Mutating a nanobody against a bacterial carrier domain

The starting design was a nanobody of 116 residues, modelled with its three complementarity-determining regions (CDRs) against an acidic, largely helical face of a carrier domain-containing protein from Bacteriovoracales. All structures and effects on binding described here were computed rather than measured. Residues are numbered sequentially along each chain, not by an antibody scheme.

Target sequence: MSSSLDIFKRIITDTEDIFIRIPITEIAGKEKLNDDLGIDSLGKVNLFYEISDELETGDDEDVAVSWSTVDDVLRYIDENKS

Starting nanobody sequence: QVQLVESGGGLVRTGGSLRLSCAASGSTSRILIFKWYRQAPGLQREWIATIFRRGGVRYASSVEGRFTGSRENEETVYLYLNNLEPEDTAVYYCEVILRGSAQRYWGQGTQVTVSS

The binder's Leu32, Ile33 and Ile97 gathered around target Tyr49, while its Phe52 lay where a target helix gave way to a loop. Around this center, the binder's Arg30, Arg53, Arg54, Arg99 and Arg104 formed salt bridges with the target's Asp17, Asp53, Glu56, Glu50 and Glu61, respectively. Each step mutated the running best, initially this design, and was compared with it.

Step 1 combined Phe52Ser and Gly56Glu in CDR2. Phe52 had rested against target Ser52, Asp53, Glu56 and Thr57, while Gly56 had only grazed target Glu56. The predicted effect was strongly negative, and no reliable pose emerged. Losing the ring and adding a negative charge beside an acidic loop could each have contributed.

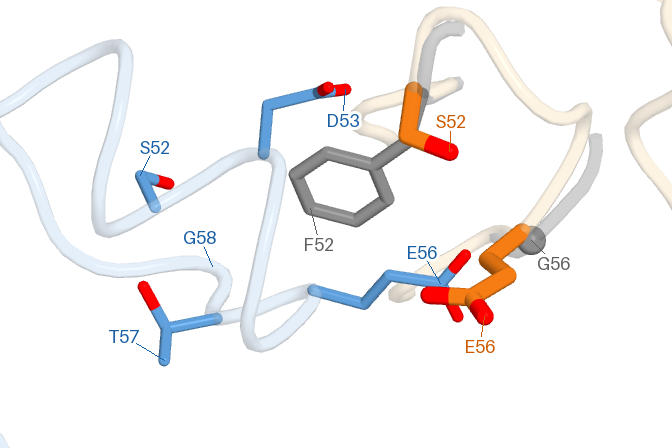
Phe52Ser and Gly56Glu, overlaid on the earlier pose near target Ser52, Asp53 and Glu56, with old side chains gray, new ones orange and target residues blue. These views use one predicted model apiece and draw its polar contacts as dashes; only those that persist from model to model count as bonds in the text.

In step 2, Arg54Thr and Arg58Phe replaced CDR2 arginines that had hydrogen-bonded to the target backbone at Glu54 and Glu56, respectively; Arg54 also held its salt bridge. The pair was predicted to diminish binding sharply. The complex could not be modelled with confidence, perhaps because too much complementary charge had gone.

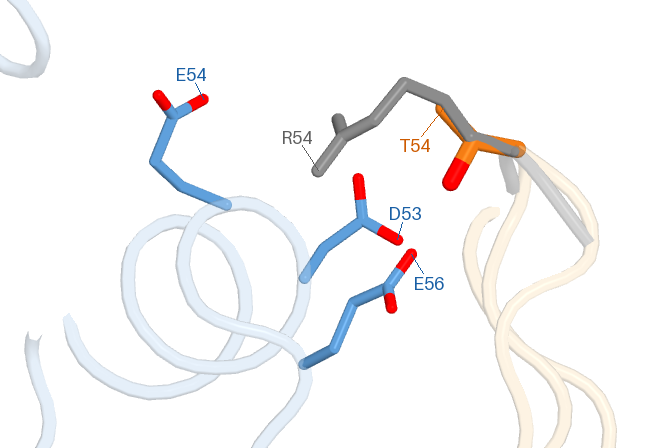
Arg54Thr, overlaid on the earlier pose beside target Asp53, Glu54 and Glu56.

Step 3 paired Lys35Glu, at a CDR1 residue hydrogen-bonded to target Tyr49, with Phe52Leu, at the ring by the helix end. These were predicted to be very harmful and left the pose uncertain. Leucine is hydrophobic but not flat, and the charge reversal probably suited this acidic face poorly.

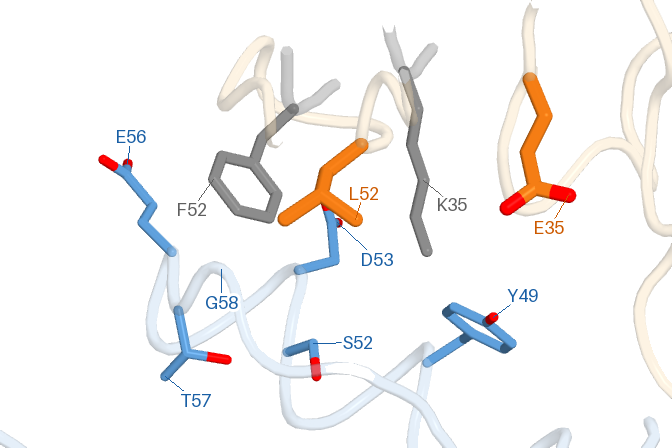
Lys35Glu and Phe52Leu with target Tyr49, Ser52, Asp53 and Glu56.

Phe52Lys and Arg104Glu made up step 4. Besides its salt bridge to target Glu61, Arg104 in CDR3 had donated a hydrogen bond to target Tyr49. Predicted binding fell steeply, with no dependable pose. A glutamate here would be expected to repel target Glu61, although the missing ring might have mattered as much.

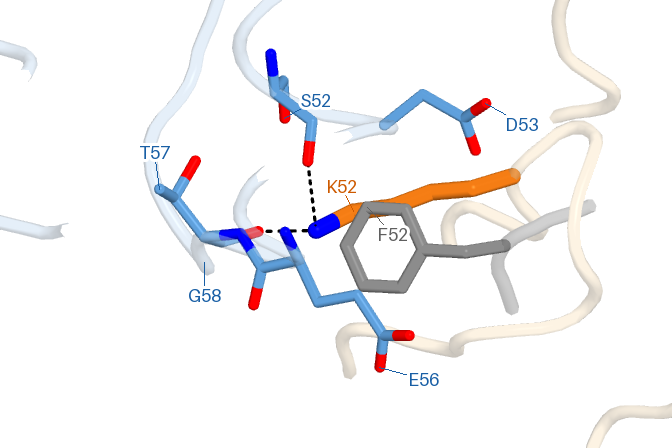
Phe52Lys beside target Ser52, Asp53, Glu56 and Thr57.

Step 5 introduced Ile33Val, shortening a CDR1 side chain that touched target Tyr49 and Asp53, and Gly56Ala, at the edge of target Glu56. The predicted effect was markedly negative. Val33 still met Tyr49, but both it and binder Leu32 lost Asp53. Ala56 now pressed on target Glu56, and several binder arginines gained contacts. Thinner central packing or crowding at the former glycine may have outweighed those gains.

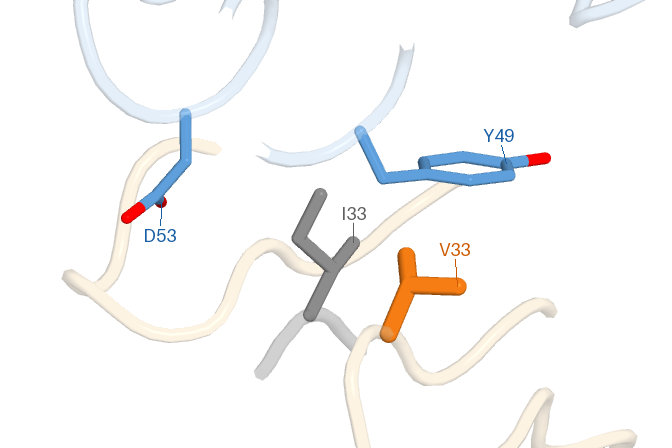
Ile33Val with target Tyr49 and Asp53.

Step 6 brought Ser101Gly and Ala102Gly to CDR3. Ser101 had brushed target Leu42 and Asn46, while Ala102 lay against target Val45 and bonded through its backbone to Asn46. The changes were predicted to be harmless but offered no gain, and were not kept. The glycines made only glancing contact and the hydrogen bond disappeared, suggesting that this edge contributed little.

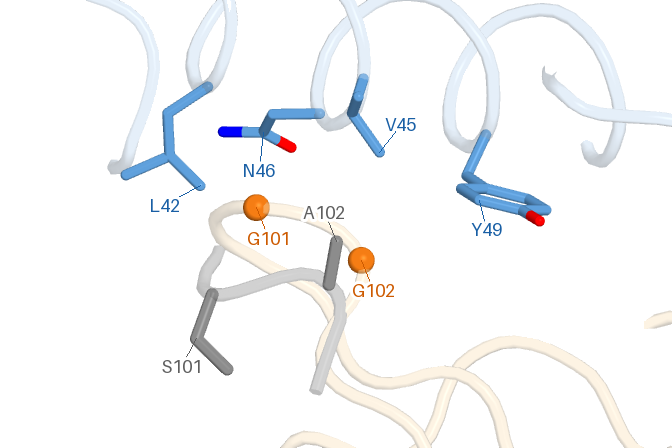
Ser101Gly and Ala102Gly near target Leu42, Val45 and Asn46.

In step 7, Arg99Lys altered the CDR3 partner of target Glu50, and Gly100Ser altered a residue whose backbone bonded to target Asn46. Together they were predicted to diminish binding. Ser100 kept that bond and reached target Asp17, but Lys99 scarcely met Glu50, and binder Ile33 slipped off target Tyr49. The salt bridge may have needed arginine's longer reach.

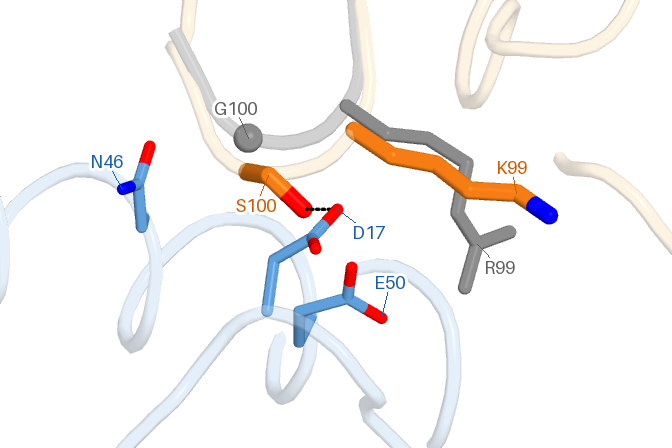
Arg99Lys and Gly100Ser with target Asp17, Asn46 and Glu50.

Step 8 joined Phe52Gly, removing the side chain that covered target Ser52 through Thr57, to Arg99Lys, opposite target Glu50. The combination was predicted to be severely harmful and gave no convincing pose. Glycine presumably left a gap, compounding any cost of the lysine.

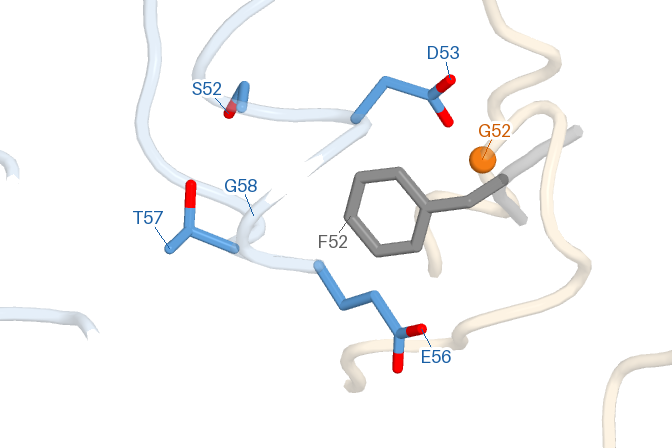
Phe52Gly near target Ser52, Asp53, Glu56 and Thr57.

Step 9 made Leu32Tyr and Lys35Ile in CDR1, where the leucine had touched target Tyr49 and Asp53 and the lysine had bonded to Tyr49. The predicted effect was heavily negative. Tyr32 formed hydrogen bonds with target Asn46 and Glu50, but Ile35 found no stable partner, and the binder's Arg99 salt bridge and Ile33 contact with target Asp53 vanished. The tyrosine hydroxyl may have competed with Arg99 for Glu50, though the lost lysine could also have been responsible.

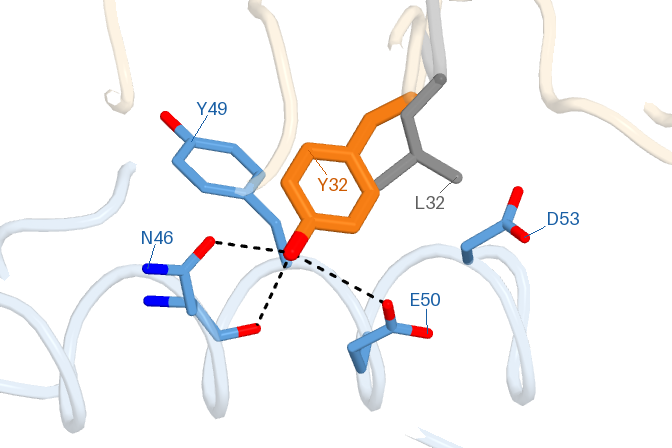
Leu32Tyr among target Asn46, Tyr49, Glu50 and Asp53.

Phe52Tyr and Arg54Ile followed in step 10, changing the ring over the helix end and the arginine that engaged target Glu54 and Glu56. They were predicted to diminish binding greatly. Tyr52 retained most of the ring's packing but lost target Thr57, and Ile54 hardly reached the target. Hydrogen bonds from binder Lys35 and Arg58 also disappeared. A hydrophobic residue among carboxylates was a plausible cause, but the added hydroxyl could not be excluded.

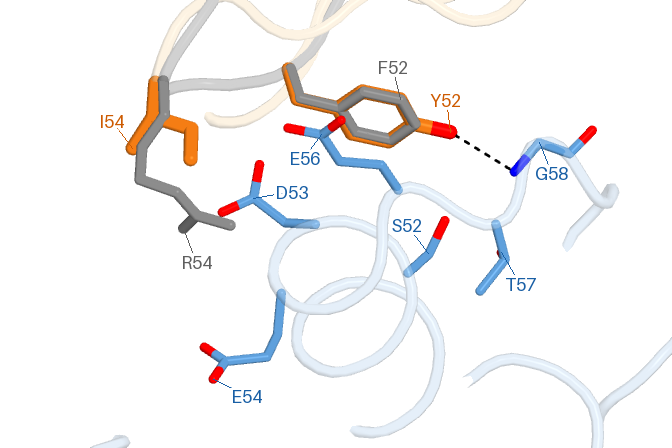
Phe52Tyr and Arg54Ile with target Asp53, Glu54, Glu56 and Thr57.

Step 11 applied Ile33Glu and Phe52Ile to residues that both packed against target Asp53. The predicted effect was strongly negative, with no trustworthy pose. Glutamate would have put like charges together, and branched isoleucine was probably a poor substitute for a ring.

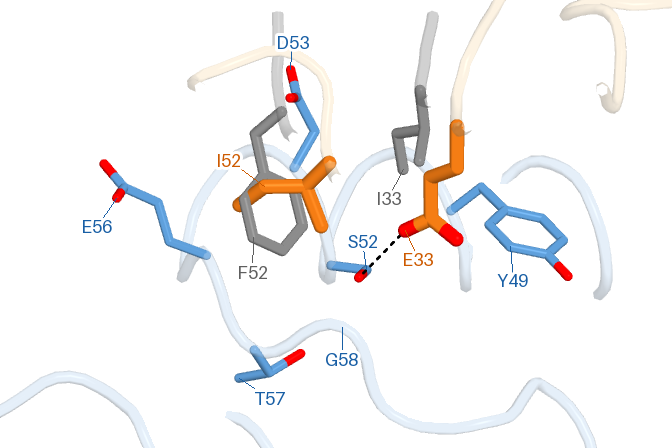
Ile33Glu and Phe52Ile with target Tyr49, Ser52 and Asp53.

In step 12, Arg54Lys and Arg104Lys exchanged the salt-bridge partners of target Glu56 and Glu61. This was predicted to boost binding, and the variant became the running best. Lys104 kept its bridge but not the bond to target Tyr49, Lys54 only skimmed target Glu54 and Glu56, and binder Arg58 gained packing on target Thr57. Both sites remained positive, but the contacts did not explain the improvement.

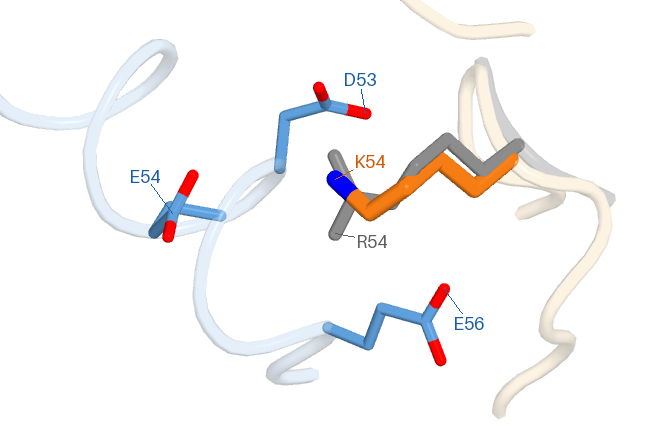
Arg54Lys beside target Asp53, Glu54 and Glu56.

Step 13 added Phe52Pro, at the ring against target Ser52 and its neighbors, and Arg99Thr, at the bridge to target Glu50. The mutations were predicted to be very harmful, and the pose became unreliable. Proline may have distorted CDR2, while threonine could not form a salt bridge.

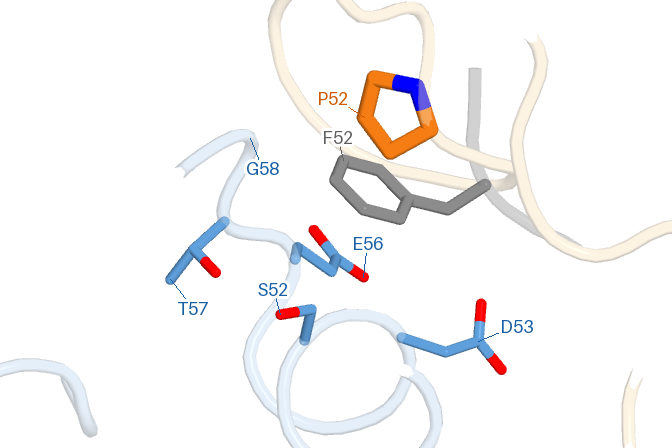
Phe52Pro near target Ser52, Asp53, Glu56 and Thr57.

Step 14 combined Phe52His, at the same packing site, with Ser101Gly, at the fringe near target Leu42 and Asn46. The predicted effect was positive, and both were carried forward. His52 packed against target Ser52, Asp53 and Glu56, and added hydrogen bonds to Asp53 and the backbone of Thr57. Gly101 remained marginal. Histidine was the likelier contributor, offering a flat ring with polar nitrogens, although it was not tested alone.

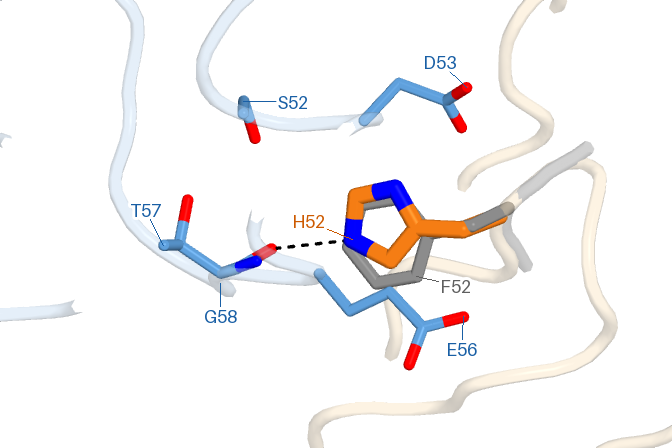
Phe52His with target Ser52, Asp53, Glu56 and Thr57.

In step 15, Leu32Phe enlarged a side chain by then touching target Tyr49, Glu50 and Asp53, while Arg53Thr shortened one that packed on Asp53 and bonded to it through the backbone. The pair was predicted to be helpful and joined the running best. Phe32 kept the same neighbors, perhaps covering them more fully, and Thr53 added a hydrogen bond to target Asp53 while retaining the existing contacts. Binder Gly100 lost its bond to target Asn46, and Ala102 its packing on target Val45, apparently at little cost.

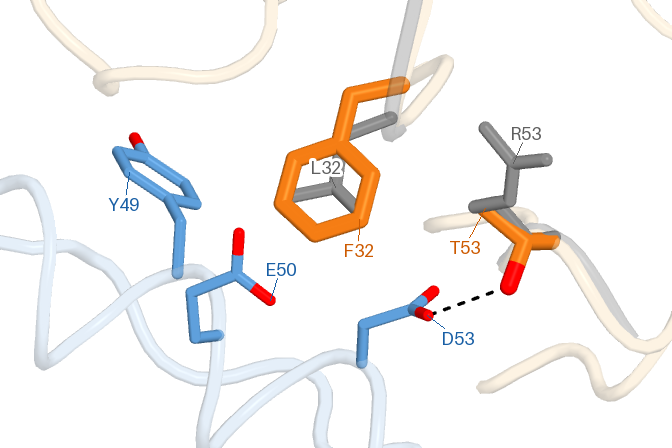
Leu32Phe with target Tyr49, Glu50 and Asp53.

Step 16 made the reversions Phe32Leu, over target Tyr49, Glu50 and Asp53, and His52Phe, at the ring bonded to target Asp53 and Thr57. They were predicted to diminish binding and were discarded. Both residues still packed, and the Gly100 and Ala102 contacts returned, but the histidine's hydrogen bonds were gone. This supported the value of the Phe32 and His52 pair without separating their contributions.

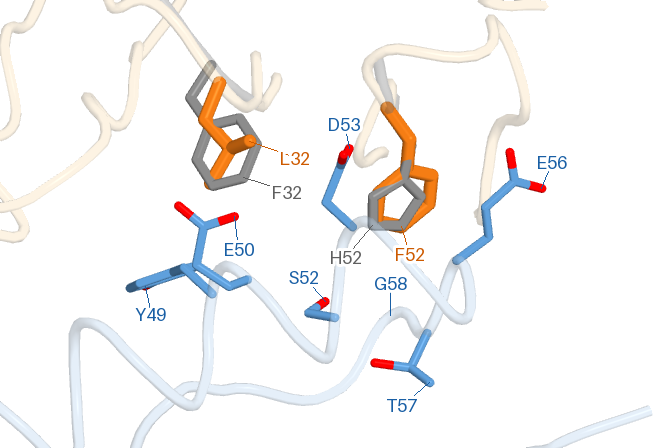
Phe32Leu and His52Phe with target Tyr49, Glu50, Asp53 and Thr57.

The best design overall came from step 15 and carried Leu32Phe, Phe52His, Arg53Thr, Arg54Lys, Ser101Gly and Arg104Lys. Its interface was modelled with confidence, and it was predicted to bind far better than the starting design.

Final nanobody sequence: QVQLVESGGGLVRTGGSLRLSCAASGSTSRIFIFKWYRQAPGLQREWIATIHTKGGVRYASSVEGRFTGSRENEETVYLYLNNLEPEDTAVYYCEVILRGGAQKYWGQGTQVTVSS

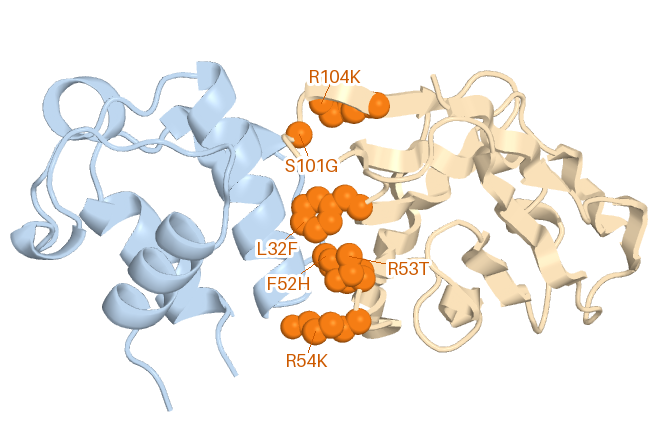
The whole final complex, with the target pale blue, the binder pale orange and side chains that differ from the start as orange spheres.

The predictions favored a binder that covered target Tyr49 and Asp53 with hydrophobic side chains, here Phe32, Ile33 and Ile97, and offered hydrogen bonds to Asp53 and the following loop. Binder position 52 appeared to need a flat ring, preferably histidine, with threonine well suited beside it at 53. Around this center, they favored positive charge: binder Arg30 at target Asp17, Arg99 at Glu50, Lys104 at Glu61, and Lys54 and Arg58 along the backbone from Glu54 to Gly58. Contacts with target Val45 and Asn46 seemed dispensable. With the caveat that mutations were always tested in pairs, the predictions argued against introducing acidic residues, removing the ring at binder position 52, shortening Ile33, replacing Lys35, Gly56 or Arg99, or leaving binder position 54 uncharged.